The target is a CHAP domain-containing protein from Actinoallomurus.

Target sequence: MNVLEIARSQKGIGERADGSSKYGAWLDDQPPKTSVYAEADWCGAFQLWVIAQGGALWTAAAGGLNKHFAEVQVWFDWMRTHDRISSQPKARRLVWYDWAGTPKGANHIGMVDHFKASAIWAWEGNHDDEVRLVKRSRDRQIMGYGEWWDHIAADELRAG

Starting binder sequence: MTKQEKLIKAAEKFAKDNPDVDDEFKETLEDIKESGPLTDEETDQMASFFKSMYGLDVEEYLNQ

The two are predicted to dock like this:
Amino acid sequence: MNVLEIARSQKGIGERADGSSKYGAWLDDQPPKTSVYAEADWCGAFQLWVIAQGGALWTAAAGGLNKHFAEVQVWFDWMRTHDRISSQPKARRLVWYDWAGTPKGANHIGMVDHFKASAIWAWEGNHDDEVRLVKRSRDRQIMGYGEWWDHIAADELRAG
Amino acid sequence: MTKQEKLIKAAEKFAKDNPDVDDEFKETLEDIKESGPLTDEETDQMASFFKSMYGLDVEEYLNQ
């Protein structure tokens, strides 16, 4: 199942009654085990979960799952310094947002499903405490789009 | 017809056949109709969304 089908399948999944998230809890359980993500903001953990479930190759530089990427500015900085950030949307690219003109840096993340010249639709975790497909204008709040896959995943993107 | 026109026609027929289709379907269809010309890539991704989320296969639905 490709990562977009996985993301689509999670529509409407929200925080548990105790304030934890499925995606944060999953991240804590991954080696090395931690105890900090289950009750944290989970927009980054959601994307890590989706990519992991797809069996998609994580970047070779990450050596597999990198839990620090749940802090989405850390993930964006890694992508940028490894020349993986584009100004253009594409299906399955990650997208980083900088809301509200606060300190410079990314504070939210999505995965592009589809797009047009003026807008994108991206799967976002923790949007009003659930997984949602969110339409957003292509404007300066978008910091960039990250290509997280190798050429095998790129062949997957051209299928269809 | 263009790919975009085929997608619109199929989605309109699907909505007629399924009057309880959710608001997200209806909003996405309206966006496609209002967007002006879309590229084949943009249209193909929107068609993928409709197929995955709703089971709408454009070519099958147009051939009914």

All structures and outcomes here are computed, not measured, with each effect drawn from a comparison of predicted complexes.

Is the E24R variant expected to keep, gain or lose binding to the target? It is likely to lose a great deal. Glu24, in the binder's second helix, forms a salt bridge with the target's Lys11 and rests against Leu133. With arginine there, no reliable complex emerges, plausibly because a positive charge now faces the lysine. The starting design remains the parent.

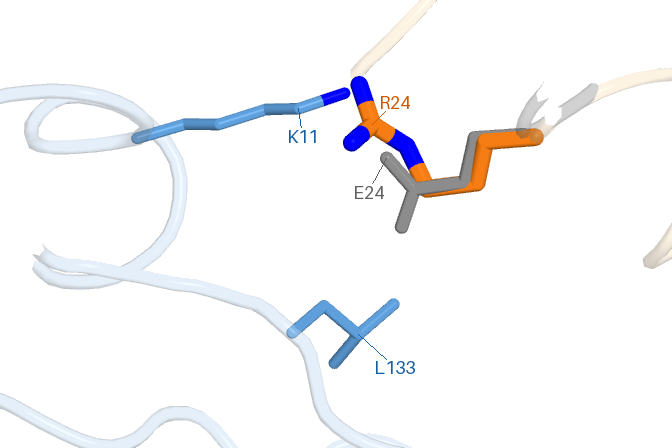
E24R laid onto the parent's pose near Lys11 and Leu133, with the old side chain gray, the new one orange and target residues blue. The close-ups each come from a single predicted structure, whose polar contacts are dashed; the description keeps to bonds found in a majority of the models.

Is Q45L deleterious to binding? No, it is predicted to be neutral. Gln45, in the binder's third helix, lies against the target's Ala91 and His114. Leucine keeps both contacts and adds Phe115, while the binder's Ser52 gains a hydrogen bond to the target's Glu5. These additions bring no clear benefit, and the mutation is dropped.

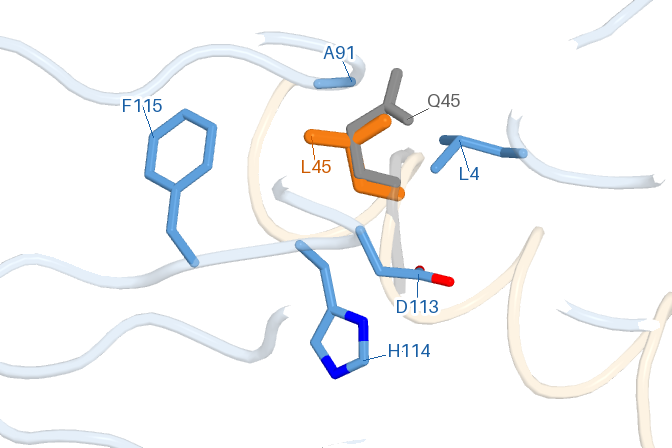
Q45L with the target's Leu4, Ala91, Asp113, His114 and Phe115.

What is the predicted binding consequence of Q45S? Improvement. Serine gives up the target's Ala91, but touches His114 and Phe115 and hydrogen-bonds to the Phe115 backbone. Elsewhere, the binder's Glu42 bonds to the backbone of the target's Ala117, and its Phe49 reaches Asp113. Since leucine also touches Phe115 to no advantage, the hydrogen bond or serine's smaller size is the likelier cause. This variant becomes the parent.

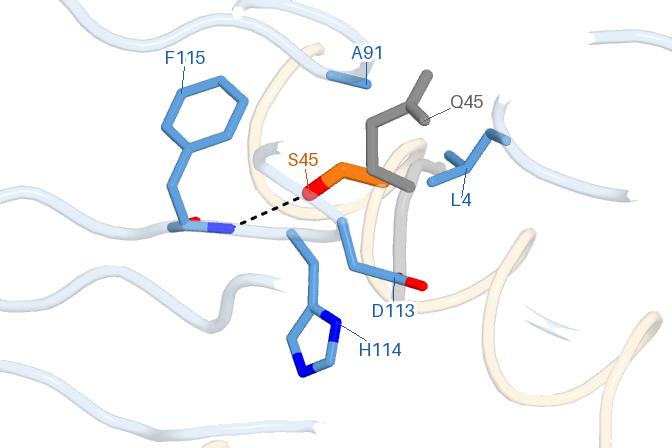
Q45S with the target's Leu4, Ala91, Asp113, His114 and Phe115.

Should the S48D variant bind less or more avidly than the parent? About equally, by prediction. Ser48, in the binder's third helix, hydrogen-bonds to Arg8 on a target helix. Aspartate turns this into a salt bridge but also sits near the target's negatively charged Glu5, so attraction and repulsion may cancel. Serine stays.

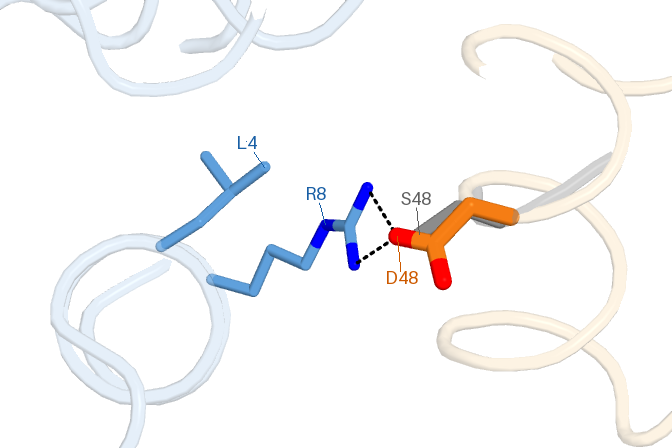
S48D with the target's Leu4 and Arg8.

Does E27D do anything to binding at all? Not really, it is modelled as neutral. Neither glutamate nor the shorter aspartate makes a lasting contact with the target from this spot on the binder's second helix. The parent is unchanged.

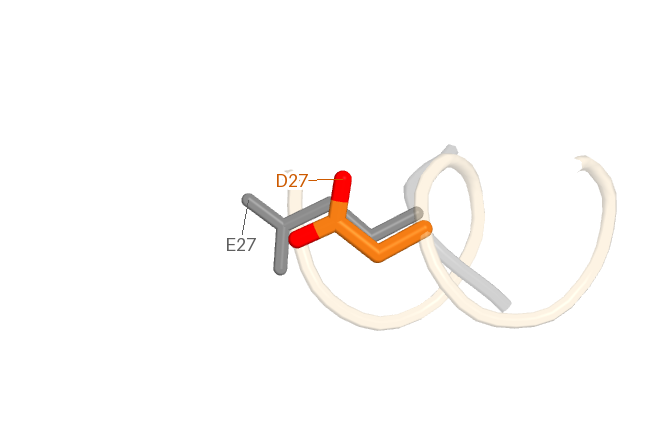
E27D, with no target residue close enough to be drawn.

For binding, is E42F an upgrade or a downgrade? A large predicted downgrade. Glu42, in the binder's third helix, lies along the target's Phe115 and Lys116 and hydrogen-bonds to the Ala117 backbone. The phenylalanine variant yields no dependable pose and is discarded. A rigid, bulky ring may not fit where a slender, flexible chain does.

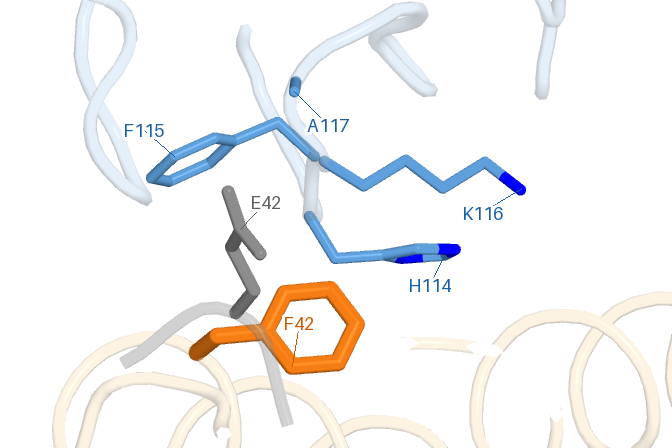
E42F with the target's His114, Phe115, Lys116 and Ala117.

Would F49L be expected to keep, gain or lose binding? It is likely to lose heavily. Phe49, in the binder's third helix, covers Asp113, His114 and Leu133 on the target's strands. Leucine retains the last two but trades Asp113 for Arg8, and the binder's Asp31 loses a salt bridge with the target's Lys116. Being hydrophobic is apparently not enough here, and Phe49 stays.

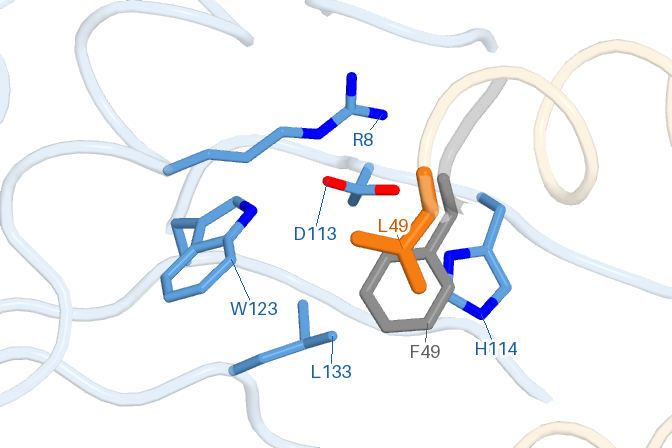
F49L with the target's Arg8, Asp113, His114, Trp123 and Leu133.

Does M46F harm binding? No, it is predicted to be advantageous. Met46, in the binder's third helix, sits against the target's His114 and Trp121. Phenylalanine keeps both and adds Phe115, and the binder's Asp31 gains a backbone hydrogen bond with the target's Lys116. A broad, flat ring probably fills this aromatic patch better than methionine does. The new parent carries Q45S/M46F.

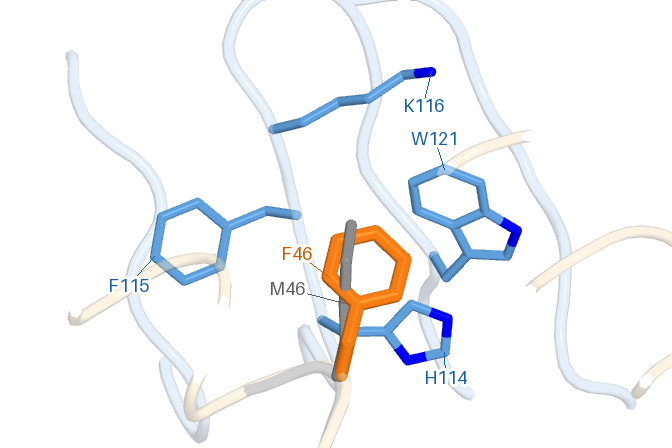
M46F with the target's His114, Phe115, Lys116 and Trp121.

What verdict describes the computed effect of F49P on binding? Decline. Proline loses the ring's contacts with the target's Asp113, His114 and Leu133 and touches only Arg8. The binder's Asp31 loses both links to Lys116, and its Ser48 loses a backbone hydrogen bond with Arg8, though Ser52 gains a hydrogen bond to that arginine. Proline may also distort the helix, since it lacks a backbone amide hydrogen. The mutation is not kept.

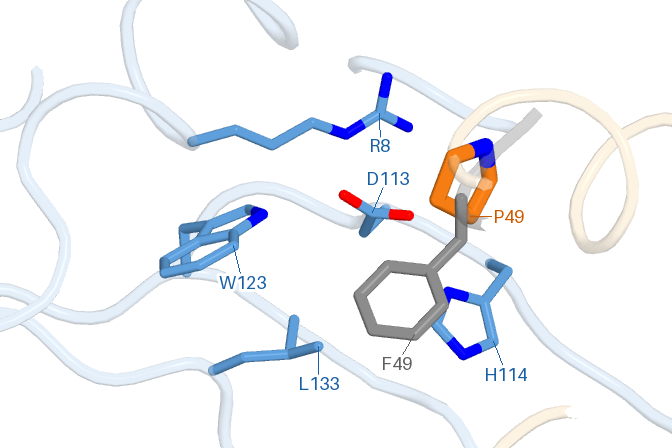
F49P with the target's Arg8, Asp113, His114, Trp123 and Leu133.

Is the E42D variant modelled to bind less or more avidly than the parent? Far less avidly. Like glutamate, aspartate touches the target's Phe115 and Lys116, and the binder's Ser52 even adds a hydrogen bond to Arg8, so the contacts do not explain the drop. Aspartate's shorter reach or weaker preference for helices could be responsible. Glu42 remains.

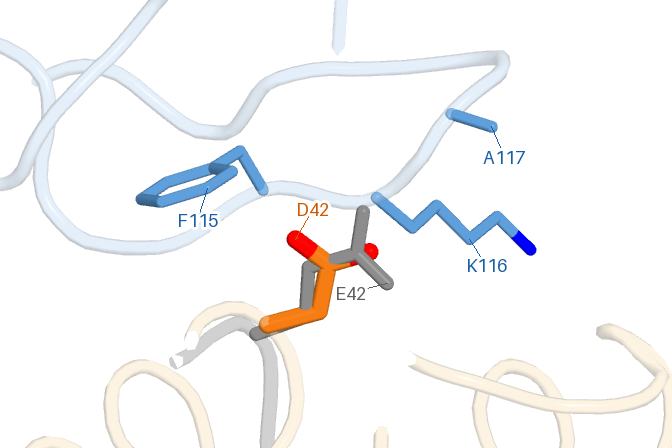
E42D with the target's Phe115, Lys116 and Ala117.

Does E42M change binding at all? Not appreciably, according to the prediction. Methionine preserves the contacts with the target's Phe115 and Lys116. Elsewhere in the binder, Phe46 reaches Lys116, Ser52 bonds to Arg8, and Phe49 slips off Asp113. Set beside phenylalanine and aspartate, this suggests that position 42 needs a long, flexible chain more than a negative charge. The parent stands.

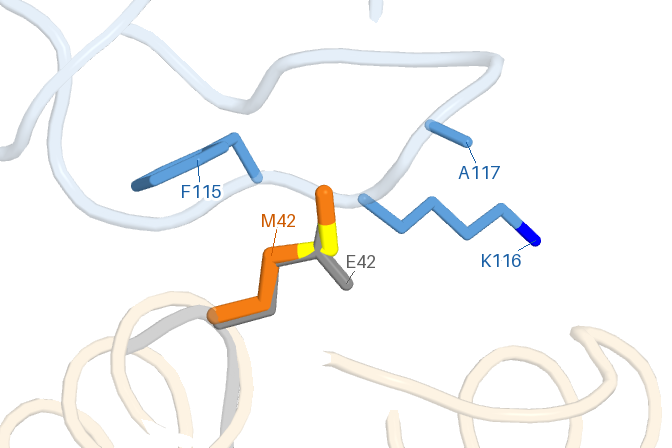
E42M with the target's Phe115, Lys116 and Ala117.

Is F49N an upgrade or a downgrade for binding? Neither, it is a predicted sideways move. Asparagine loses the target's Leu133 but stays against Asp113 and His114 and hydrogen-bonds to Asp113, while the binder's Asp31 loses its backbone bond with Lys116. The new polar contact may make up for the missing ring, which leucine and proline cannot do in the same way. Phenylalanine is retained.

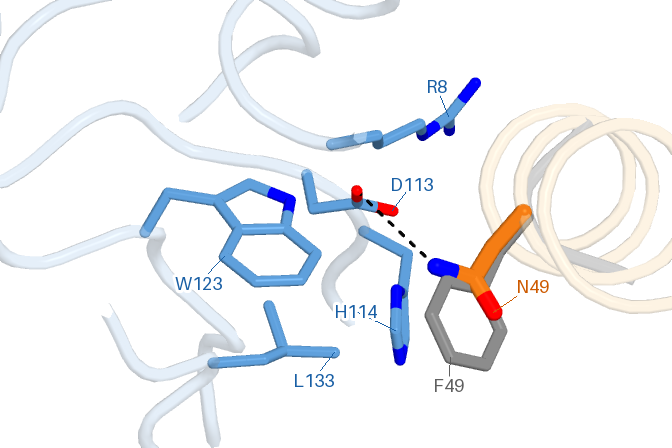
F49N with the target's Arg8, Asp113, His114, Trp123 and Leu133.

Is the F49D variant likely to keep, gain or lose binding? It is expected to lose a lot. The ring that meets the target's Asp113, His114 and Leu133 is gone, and no trustworthy pose is found. Aspartate is nearly the same shape as the tolerated asparagine, so charge is the probable culprit: it would place a carboxylate beside Asp113. The variant is set aside.

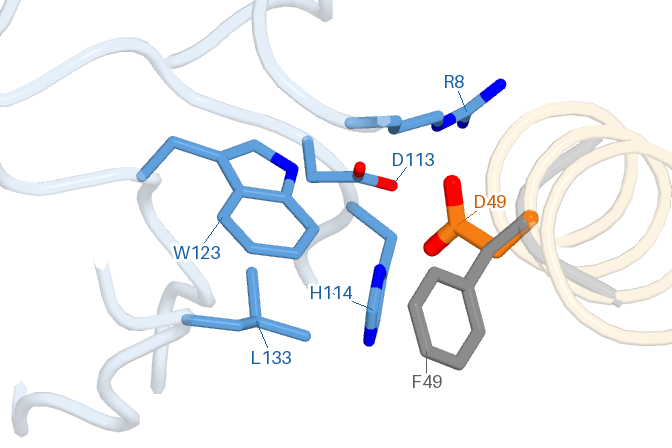
F49D laid onto the parent's pose, with the target's Arg8, Asp113, His114, Trp123 and Leu133.

Is S52D detrimental to binding? No, it is computed to be neutral. Ser52, further along the binder's third helix, rests on the target's Arg8. Aspartate adds a salt bridge to that arginine but comes close to the like charge of Glu5. The binder's Ser48 also loses its backbone bond with Arg8, and its Phe49 leaves Asp113. Gains and losses seem to balance, and Ser52 stays.

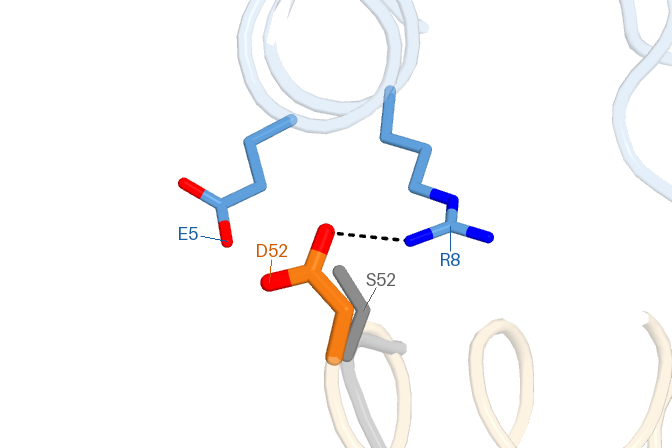
S52D with the target's Glu5 and Arg8.

What effect is S48D predicted to have on binding now that the parent carries Phe46? None. Aspartate replaces serine's hydrogen bonds to the target's Arg8 with a salt bridge, and the binder's Ser52 picks up a hydrogen bond to the same arginine. No close approach to Glu5 appears this time, so repulsion cannot be the whole explanation. The salt bridge may simply be worth no more than the bonds it replaces, and serine is again kept.

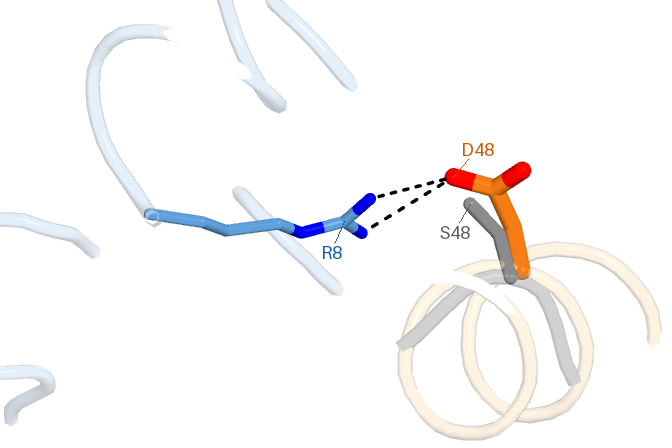
S48D with the target's Arg8.

Would the D22N variant bind less or more avidly than the parent? It is predicted to bind about equally. Asp22, in a binder loop, forms a salt bridge with the target's Lys11 in the starting design but only grazes it in the current parent. Asparagine makes no stable contact, so little appears to be lost. The mutation is not carried forward.

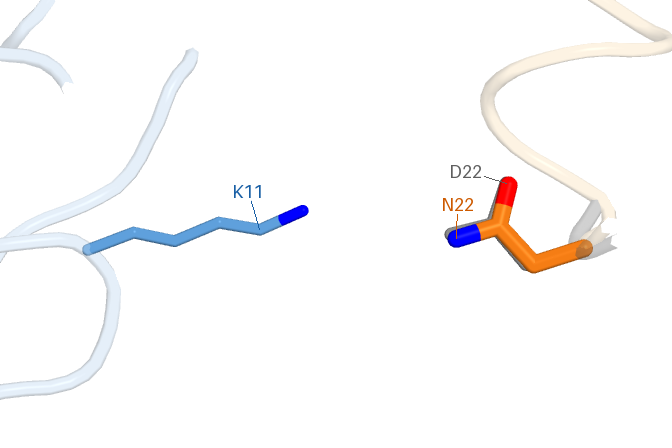
D22N with the target's Lys11.

The best design overall is Q45S/M46F, which has a confidently modelled interface and is predicted to bind far better than the starting design.

Final binder sequence: MTKQEKLIKAAEKFAKDNPDVDDEFKETLEDIKESGPLTDEETDSFASFFKSMYGLDVEEYLNQ

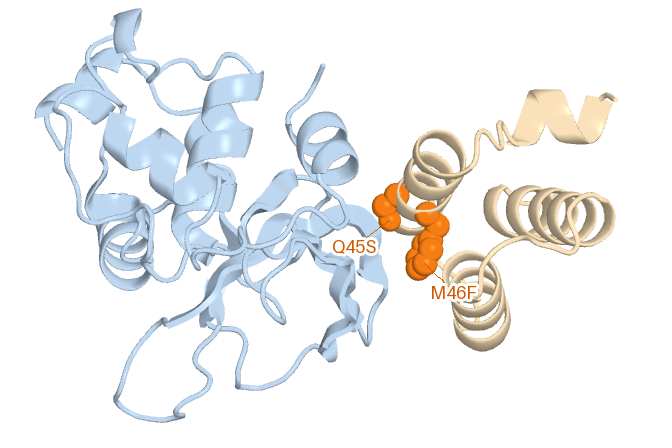
The final complex, with the target pale blue, the binder pale orange and the side chains changed by Q45S/M46F as orange spheres.

For this target, the predictions favor a binder helix laid across the strand residues Asp113 to Lys116 and nearby Trp121. On that helix they favor a small hydrogen-bonding serine at position 45 to meet the Phe115 backbone, an aromatic ring at 46 against His114, Phe115 and Trp121, and a long, flexible glutamate or methionine at 42. Position 49 does well with either phenylalanine or an asparagine that can bond to Asp113. Serines at 48 and 52 suffice beside the target's Arg8, where added salt bridges bring no predicted gain.

On the binder's second helix, the predictions favor keeping Glu24 opposite the target's Lys11, whereas positions 22 and 27 tolerate conservative swaps. The binder's Asp31, paired with Lys116 and Lys135, also belongs to the modelled interface, as do its Glu41 on Phe115 and Met53 on Arg8 and Trp123, but these three are untested. The choices to avoid, by prediction, are arginine at 24, phenylalanine or aspartate at 42, and leucine, proline or aspartate at 49.